# Designing a minibinder against bacterial inositol-1-monophosphatase

The site considered here on bacterial inositol-1-monophosphatase mixes nonpolar side chains with loops rich in acidic and basic residues. The chemical problem is to cover greasy surface without stripping water from charged groups and leaving them unpaired. The binder is a helical protein of 79 residues.

Target sequence: MSPELRVAVKAAKDAGAILKKHFHKNGNRVRYKAQGGPVSEVDLASNRLILRRLSDAFPDDHLLSEESDRAPLEIGDGATWIIDPLDGTTNYINGIPLFAVAIARIRKGIPELAVIYDPTHDELFTAEKGKGAYLNGKRIRVSKRSVAHGALFLAGRGYRNRDRETHRNIVTALELSMPYFRRLGTAAIMLAMVAAGRADGVILTGDKPWDTAAGVLLVREAGGKVTTYDGNPWLITSDDLVASNRVIHEKIVSTIRAERRKRKM

Starting binder: MDKRSVTDYLLRLMKYRPQGKDADELIDRLFEVVEKKKGKDKIDLAEMKKRFKAAYNGKDDESDKEFQKLSAKLLKYDQ

This is the structural model for those sequences.
Amino acid sequence: MSPELRVAVKAAKDAGAILKKHFHKNGNRVRYKAQGGPVSEVDLASNRLILRRLSDAFPDDHLLSEESDRAPLEIGDGATWIIDPLDGTTNYINGIPLFAVAIARIRKGIPELAVIYDPTHDELFTAEKGKGAYLNGKRIRVSKRSVAHGALFLAGRGYRNRDRETHRNIVTALELSMPYFRRLGTAAIMLAMVAAGRADGVILTGDKPWDTAAGVLLVREAGGKVTTYDGNPWLITSDDLVASNRVIHEKIVSTIRAERRKRKM
Amino acid sequence: MDKRSVTDYLLRLMKYRPQGKDADELIDRLFEVVEKKKGKDKIDLAEMKKRFKAAYNGKDDESDKEFQKLSAKLLKYDQ
């Protein structure tokens, strides 16, 4: 385990402890009905903890924050840390125990280190580029399930209103062609479920790299496949992604292409 | 001079969505990094920057597609 991964794991677990401490199992919508409130405070506390740990340990790395402090004048191999201090906010405020901390280290546009921590279930997902994917220190791999043999398909909701309309049509078509379907309400956990072989594919649209980059690396290191909806390589700037066990990937992409052709008409 | 990469500038633009002069300043710095990294590539950076600013400020699907396309091209200079 590299120094970078060791620090990131500790940060994710400590942030997860904050999230778990303030989590209300039976739901508490009084304080979260509108924007702001305690979810913002917990999100901020998780965020500040993680950023402080990373900046203290790796002062030469860039952090994705509001601060644009001085940096050396060289163009170098500087890495950028990106975090989602609370993925699954709707689940969190409603007492659904599916939320996570996600941390990724990006270098030259490529995720090289990933941590996803589910504090409710104490499940720590880790990967480093070229070193495999792990759950609580045990190697994980994507499944080999096919559509004919009970594949479980996952989907996000879509981030923007236009994402929701197009995404709805795509999800409907996929749900009709897949034996099982779930929406879990957190991009990080859904990607981790594919990496662990618990689910077999996932589509996401409108999610940002702080939601997805860690999960992308996990799926890749678990032997899976990640592309855009068009089947092109995923980049940190992509608006959408398909991640899968490889077995069902072409079925997902071809269904998406067919639905997109119908809309353009 | 800022040590930030093309990746870092793109992530900041996507995360914080600055507007006006703040956005223009980050985009200008992004293209300064690209200019230093392009070497002998014969690319019209002035035209690409104009297109990138228009795509960044746009609010429709075509602007989003253009932003993704230009961002993907710019990411090559981090390689």

All structures and binding outcomes here are computer predictions, not measurements.

At the start, binder helix 1 lies against target H62, L64, P209, W210 and I236, while helix 4 meets target R160, R162 and the loop around D239. Each variant is made from, and compared with, the parent sequence, meaning the best design so far. Edits always refer to the binder.

Variant 1. For L10V with D78E, predicted binding to the target is lower. In the parent sequence, binder L10 rests on target T237 and binder D78 on target K108. Valine shortens the first side chain and suits a helix less well, while glutamate lengthens the second. The variant cannot be placed reliably on the target, so neither edit can be singled out. Both are dropped.

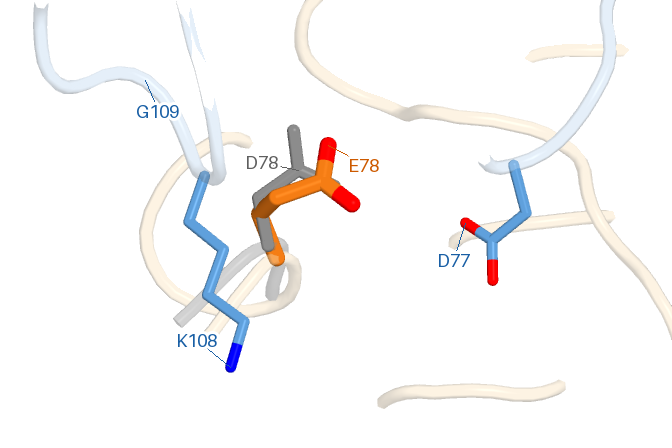
D78E near target D77, K108 and G109, with the old side chain gray, the new one orange and target residues blue. In every panel, a dashed line is a polar contact in that particular model; the description keeps to bonds found in a majority of the models.

Variant 2. Once S5Q and D78Y are in the sequence, affinity is expected to be lower. Binder S5 only grazes target G78 and T80, and binder D78 lies against target K108. Tyrosine removes a negative charge beside that lysine, which may matter, but there is no dependable bound structure to check. The parent sequence stands.

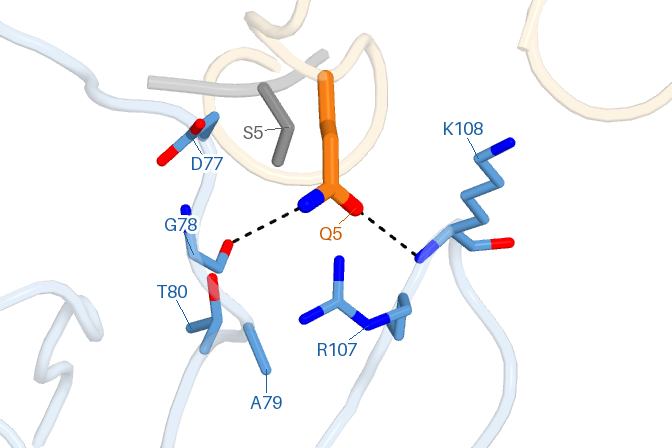
S5Q beside target D77, G78, T80 and K108.

Variant 3. With D8A and Q19K, predicted binding goes up. Binder D8 touches target H62 and hydrogen-bonds to target T80; alanine keeps the first contact and gives up the second. Position 19 has no lasting contact as either glutamine or lysine at this stage. Partly burying a carboxylate may cost more than its hydrogen bond repays, although the two edits are not tested apart. Both carry forward.

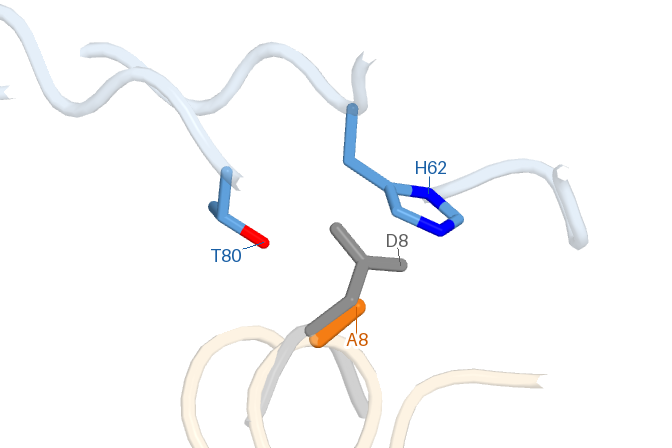
D8A beside target H62 and T80.

Variant 4. Per the model, K15R with Q68D probably impairs recognition of the target severely. Binder K15 lies across target L64, E66 and W210 and hydrogen-bonds to the backbone of target E66 and S68. Binder Q68 hydrogen-bonds to the backbone of target D239. No trustworthy complex emerges, but arginine may fit poorly, and aspartate would bring a negative charge toward D239. Neither edit is kept.

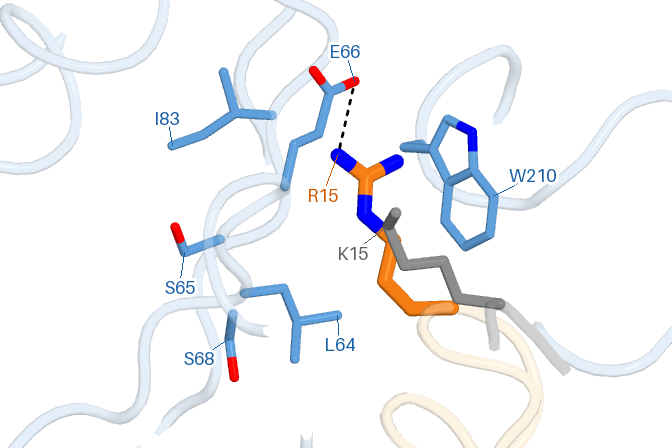
K15R among target L64, E66, S68 and W210.

Variant 5. It seems that M14I and Y16V, when placed in the parent sequence, are unfavorable to predicted binding. Binder M14 contacts target P209 and T237, and binder Y16 covers target L64, D69 and R70. Valine cannot span what an aromatic ring does, and two β-branched residues may strain helix 1. These are guesses, since the variant's placement is uncertain. The pair is discarded.

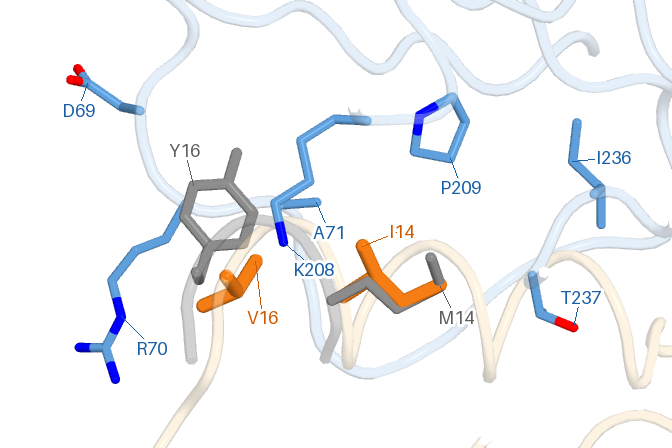
Y16V and M14I with target D69, R70, P209 and T237.

Variant 6. K15L is likely an improvement in modelled binding. Leucine loses lysine's hydrogen bonds to the target backbone, keeps contact with target L64 and W210, and adds target K208 and P209. Elsewhere, binder A8 reaches target I75, and binder R12 hydrogen-bonds to the backbone of target P72. This single edit suggests that the largely nonpolar patch prefers a hydrocarbon side chain to a charged one. K15L joins the parent sequence.

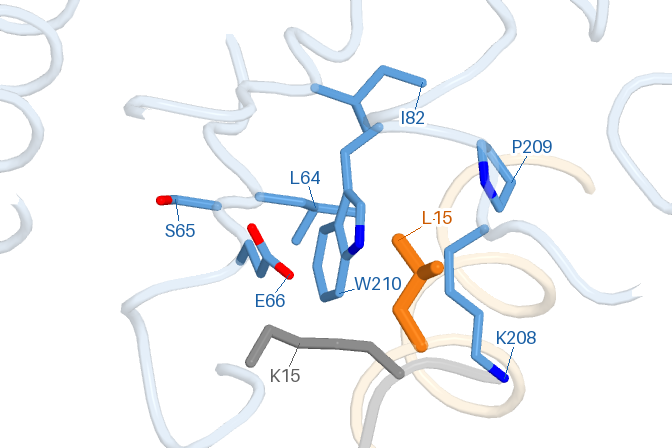
K15L among target L64, K208, P209 and W210.

Variant 7. For R12M with R29N, computed binding is about steady. Methionine keeps binder R12's contacts with target L64, A71, P72 and I75, but not its hydrogen bonds to target H62 and P72. Asparagine loses the salt bridge to target E74. Binder D64 also loses its bridge to target R160, while binder R4 gains contact with target I75. Either these polar links contribute little or the changes offset one another. The parent sequence stays.

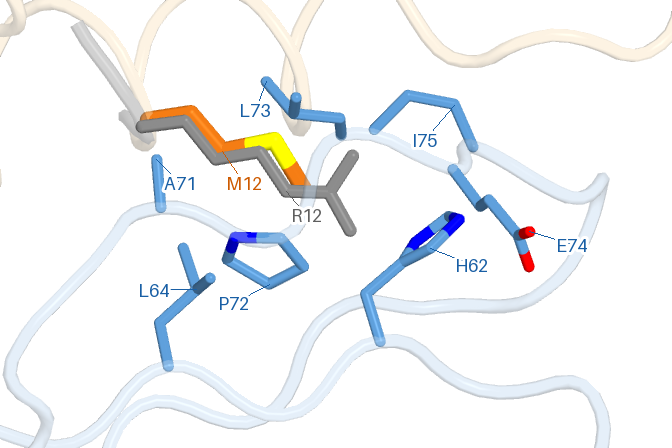
R12M beside target H62, L64, A71, P72 and I75.

Variant 8. Once Y9K and D64T are in the sequence, predicted affinity is much lower. Lysine still touches target I75, though it lacks tyrosine's broad ring. Binder D64 forms salt bridges with target R160 and R162, whereas threonine offers a hydrogen bond to R162 and contact with target D239. The backbone of binder K59 also gains a hydrogen bond to R162. Lost charge pairing is a plausible cause, but Y9K may share the blame. Both are dropped.

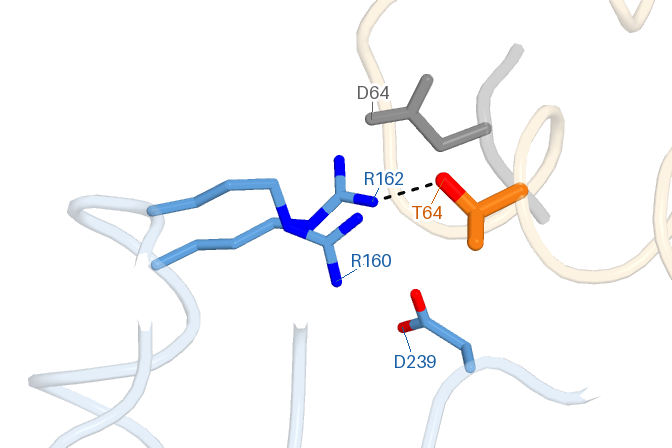
D64T with target R160, R162 and D239.

Variant 9. With L26V, predicted binding goes down sharply. Binder L26, on helix 2, leans on target L73, and the shorter valine makes no lasting contact. Binder R12 shifts from target L64 and I75 toward A71 and L73, and binder D22 gains a salt bridge to target R70. Leucine's reach apparently helps seat this target loop, and the new contacts do not compensate. L26 stays.

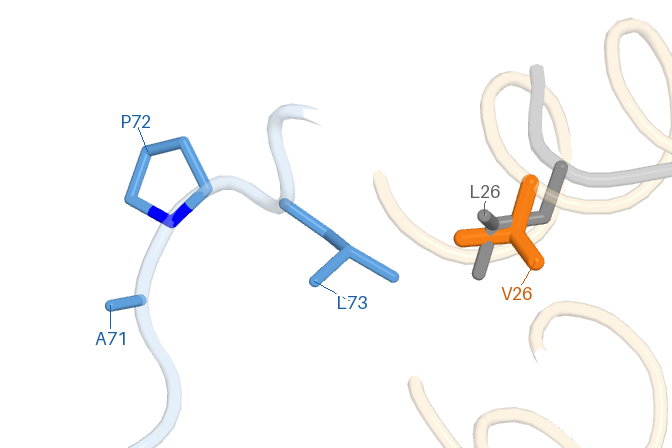
L26V beside target A71, P72 and L73.

Variant 10. Per the model, L11A with R29V probably does great harm to recognition of the target. Binder L11 sits against target L64 and I236, and binder R29 pairs with target E74. The variant has no reliable bound arrangement. Because variant 7 tolerates losing that salt bridge, suspicion falls on the nonpolar bulk removed at position 11, though valine could also disturb helix 2. Neither edit is retained.

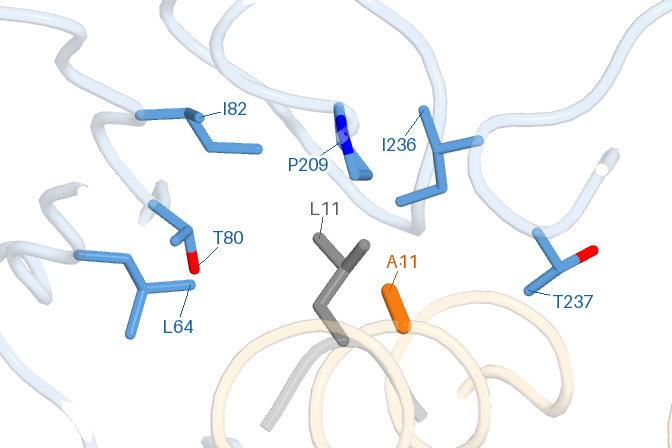
L11A among target L64, I82, P209 and I236.

Variant 11. Y16V and D64R, placed in the parent sequence, seem unfavorable to computed binding. Binder Y16 contacts target L64, S68, R70, A71 and W210 and hydrogen-bonds to the backbone of target S65; valine merely brushes target D69 and R70. Arginine at position 64 trades the bridges to target R160 and R162 for one to target D239, and sets its positive charge near R162. Either change could account for the decline, and both are discarded.

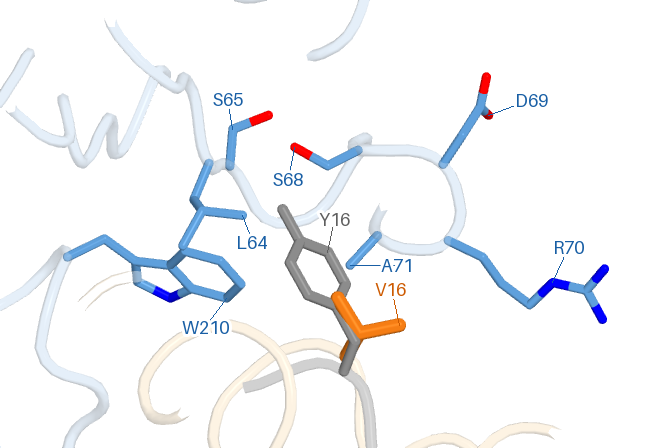
Y16V with target L64, S65, D69, R70 and W210.

Variant 12. M14I with P18K is likely a large improvement in predicted binding. Isoleucine keeps contact with target P209 and exchanges target T237 for W210. Binder P18 has no stable partner, whereas lysine forms a salt bridge with target E66 and lies along target K208. Replacing proline may also regularize helix 1. Binder S5 and Y9 gain hydrogen bonds to the backbone of target G76 and L73, respectively, and binder T7 meets target I106, while some contacts lapse, including binder L11 with target L64. M14I also appears in the unsuccessful variant 5, but neither edit is tested alone, so credit goes to the pair. Both carry forward.

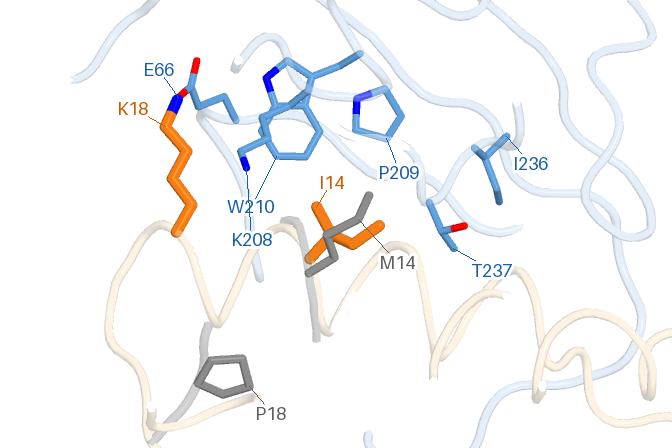
M14I and P18K with target E66, K208, P209 and W210.

Variant 13. For A8Y with D64Q, modelled binding is lower. Tyrosine touches target H62 and I75 just as alanine does, so its bulk finds no new partner. Glutamine contacts target D239 but forfeits the bridges to target R160 and R162. This echoes variants 8 and 11, although crowding at position 8 remains possible. The parent sequence is unchanged.

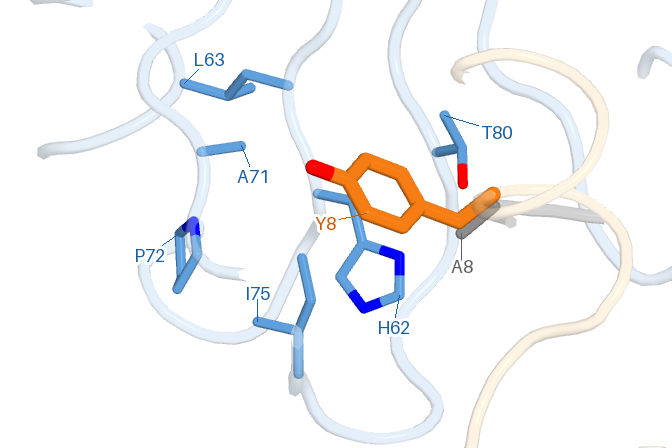
A8Y beside target H62, I75 and T80.

Variant 14. Once Q68R is in the sequence, affinity is expected to be roughly unchanged. Arginine replaces glutamine's hydrogen bonds to target D239 with a salt bridge, but it also approaches the like-charged target R160. Binder Y9 loses its hydrogen bond to target L73. The gains and losses may cancel, and the edit is not adopted.

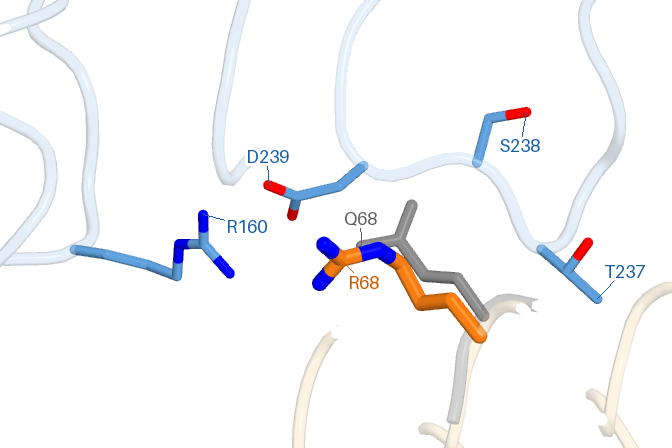
Q68R near target R160 and D239.

The best design is variant 12, which carries D8A, M14I, K15L, P18K and Q19K. It is predicted to bind far better than the starting binder, with a confidently modelled interface in which binder K19 hydrogen-bonds to the backbone of target E66.

Final binder: MDKRSVTAYLLRLILYRKKGKDADELIDRLFEVVEKKKGKDKIDLAEMKKRFKAAYNGKDDESDKEFQKLSAKLLKYDQ

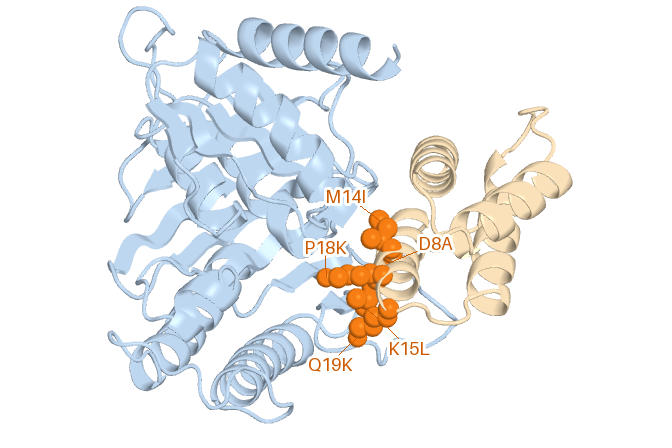
The final complex, with the target pale blue, the binder pale orange and the side chains that differ from the start as orange spheres.

Against this target, the predictions favor a nonpolar face on binder helix 1, with a small A8 beside target H62, and L11, I14 and L15 covering target L64, P209, W210 and I236. They also favor leucine's full reach at binder position 26, against target L73. Positions 15 and 26 offer the cleanest evidence, because single edits isolate them.

Around that face, the predictions favor complementary charges, with binder K18 at target E66 and binder D64 at target R160 and R162, although these preferences are inferred from paired edits. Binder position 68 accepts glutamine or arginine, so an added salt bridge is no guarantee of a gain. The predictions argue against putting charge at position 15 or shortening L26 and, less directly, against shrinking L11 or Y16 or removing the acid at position 64.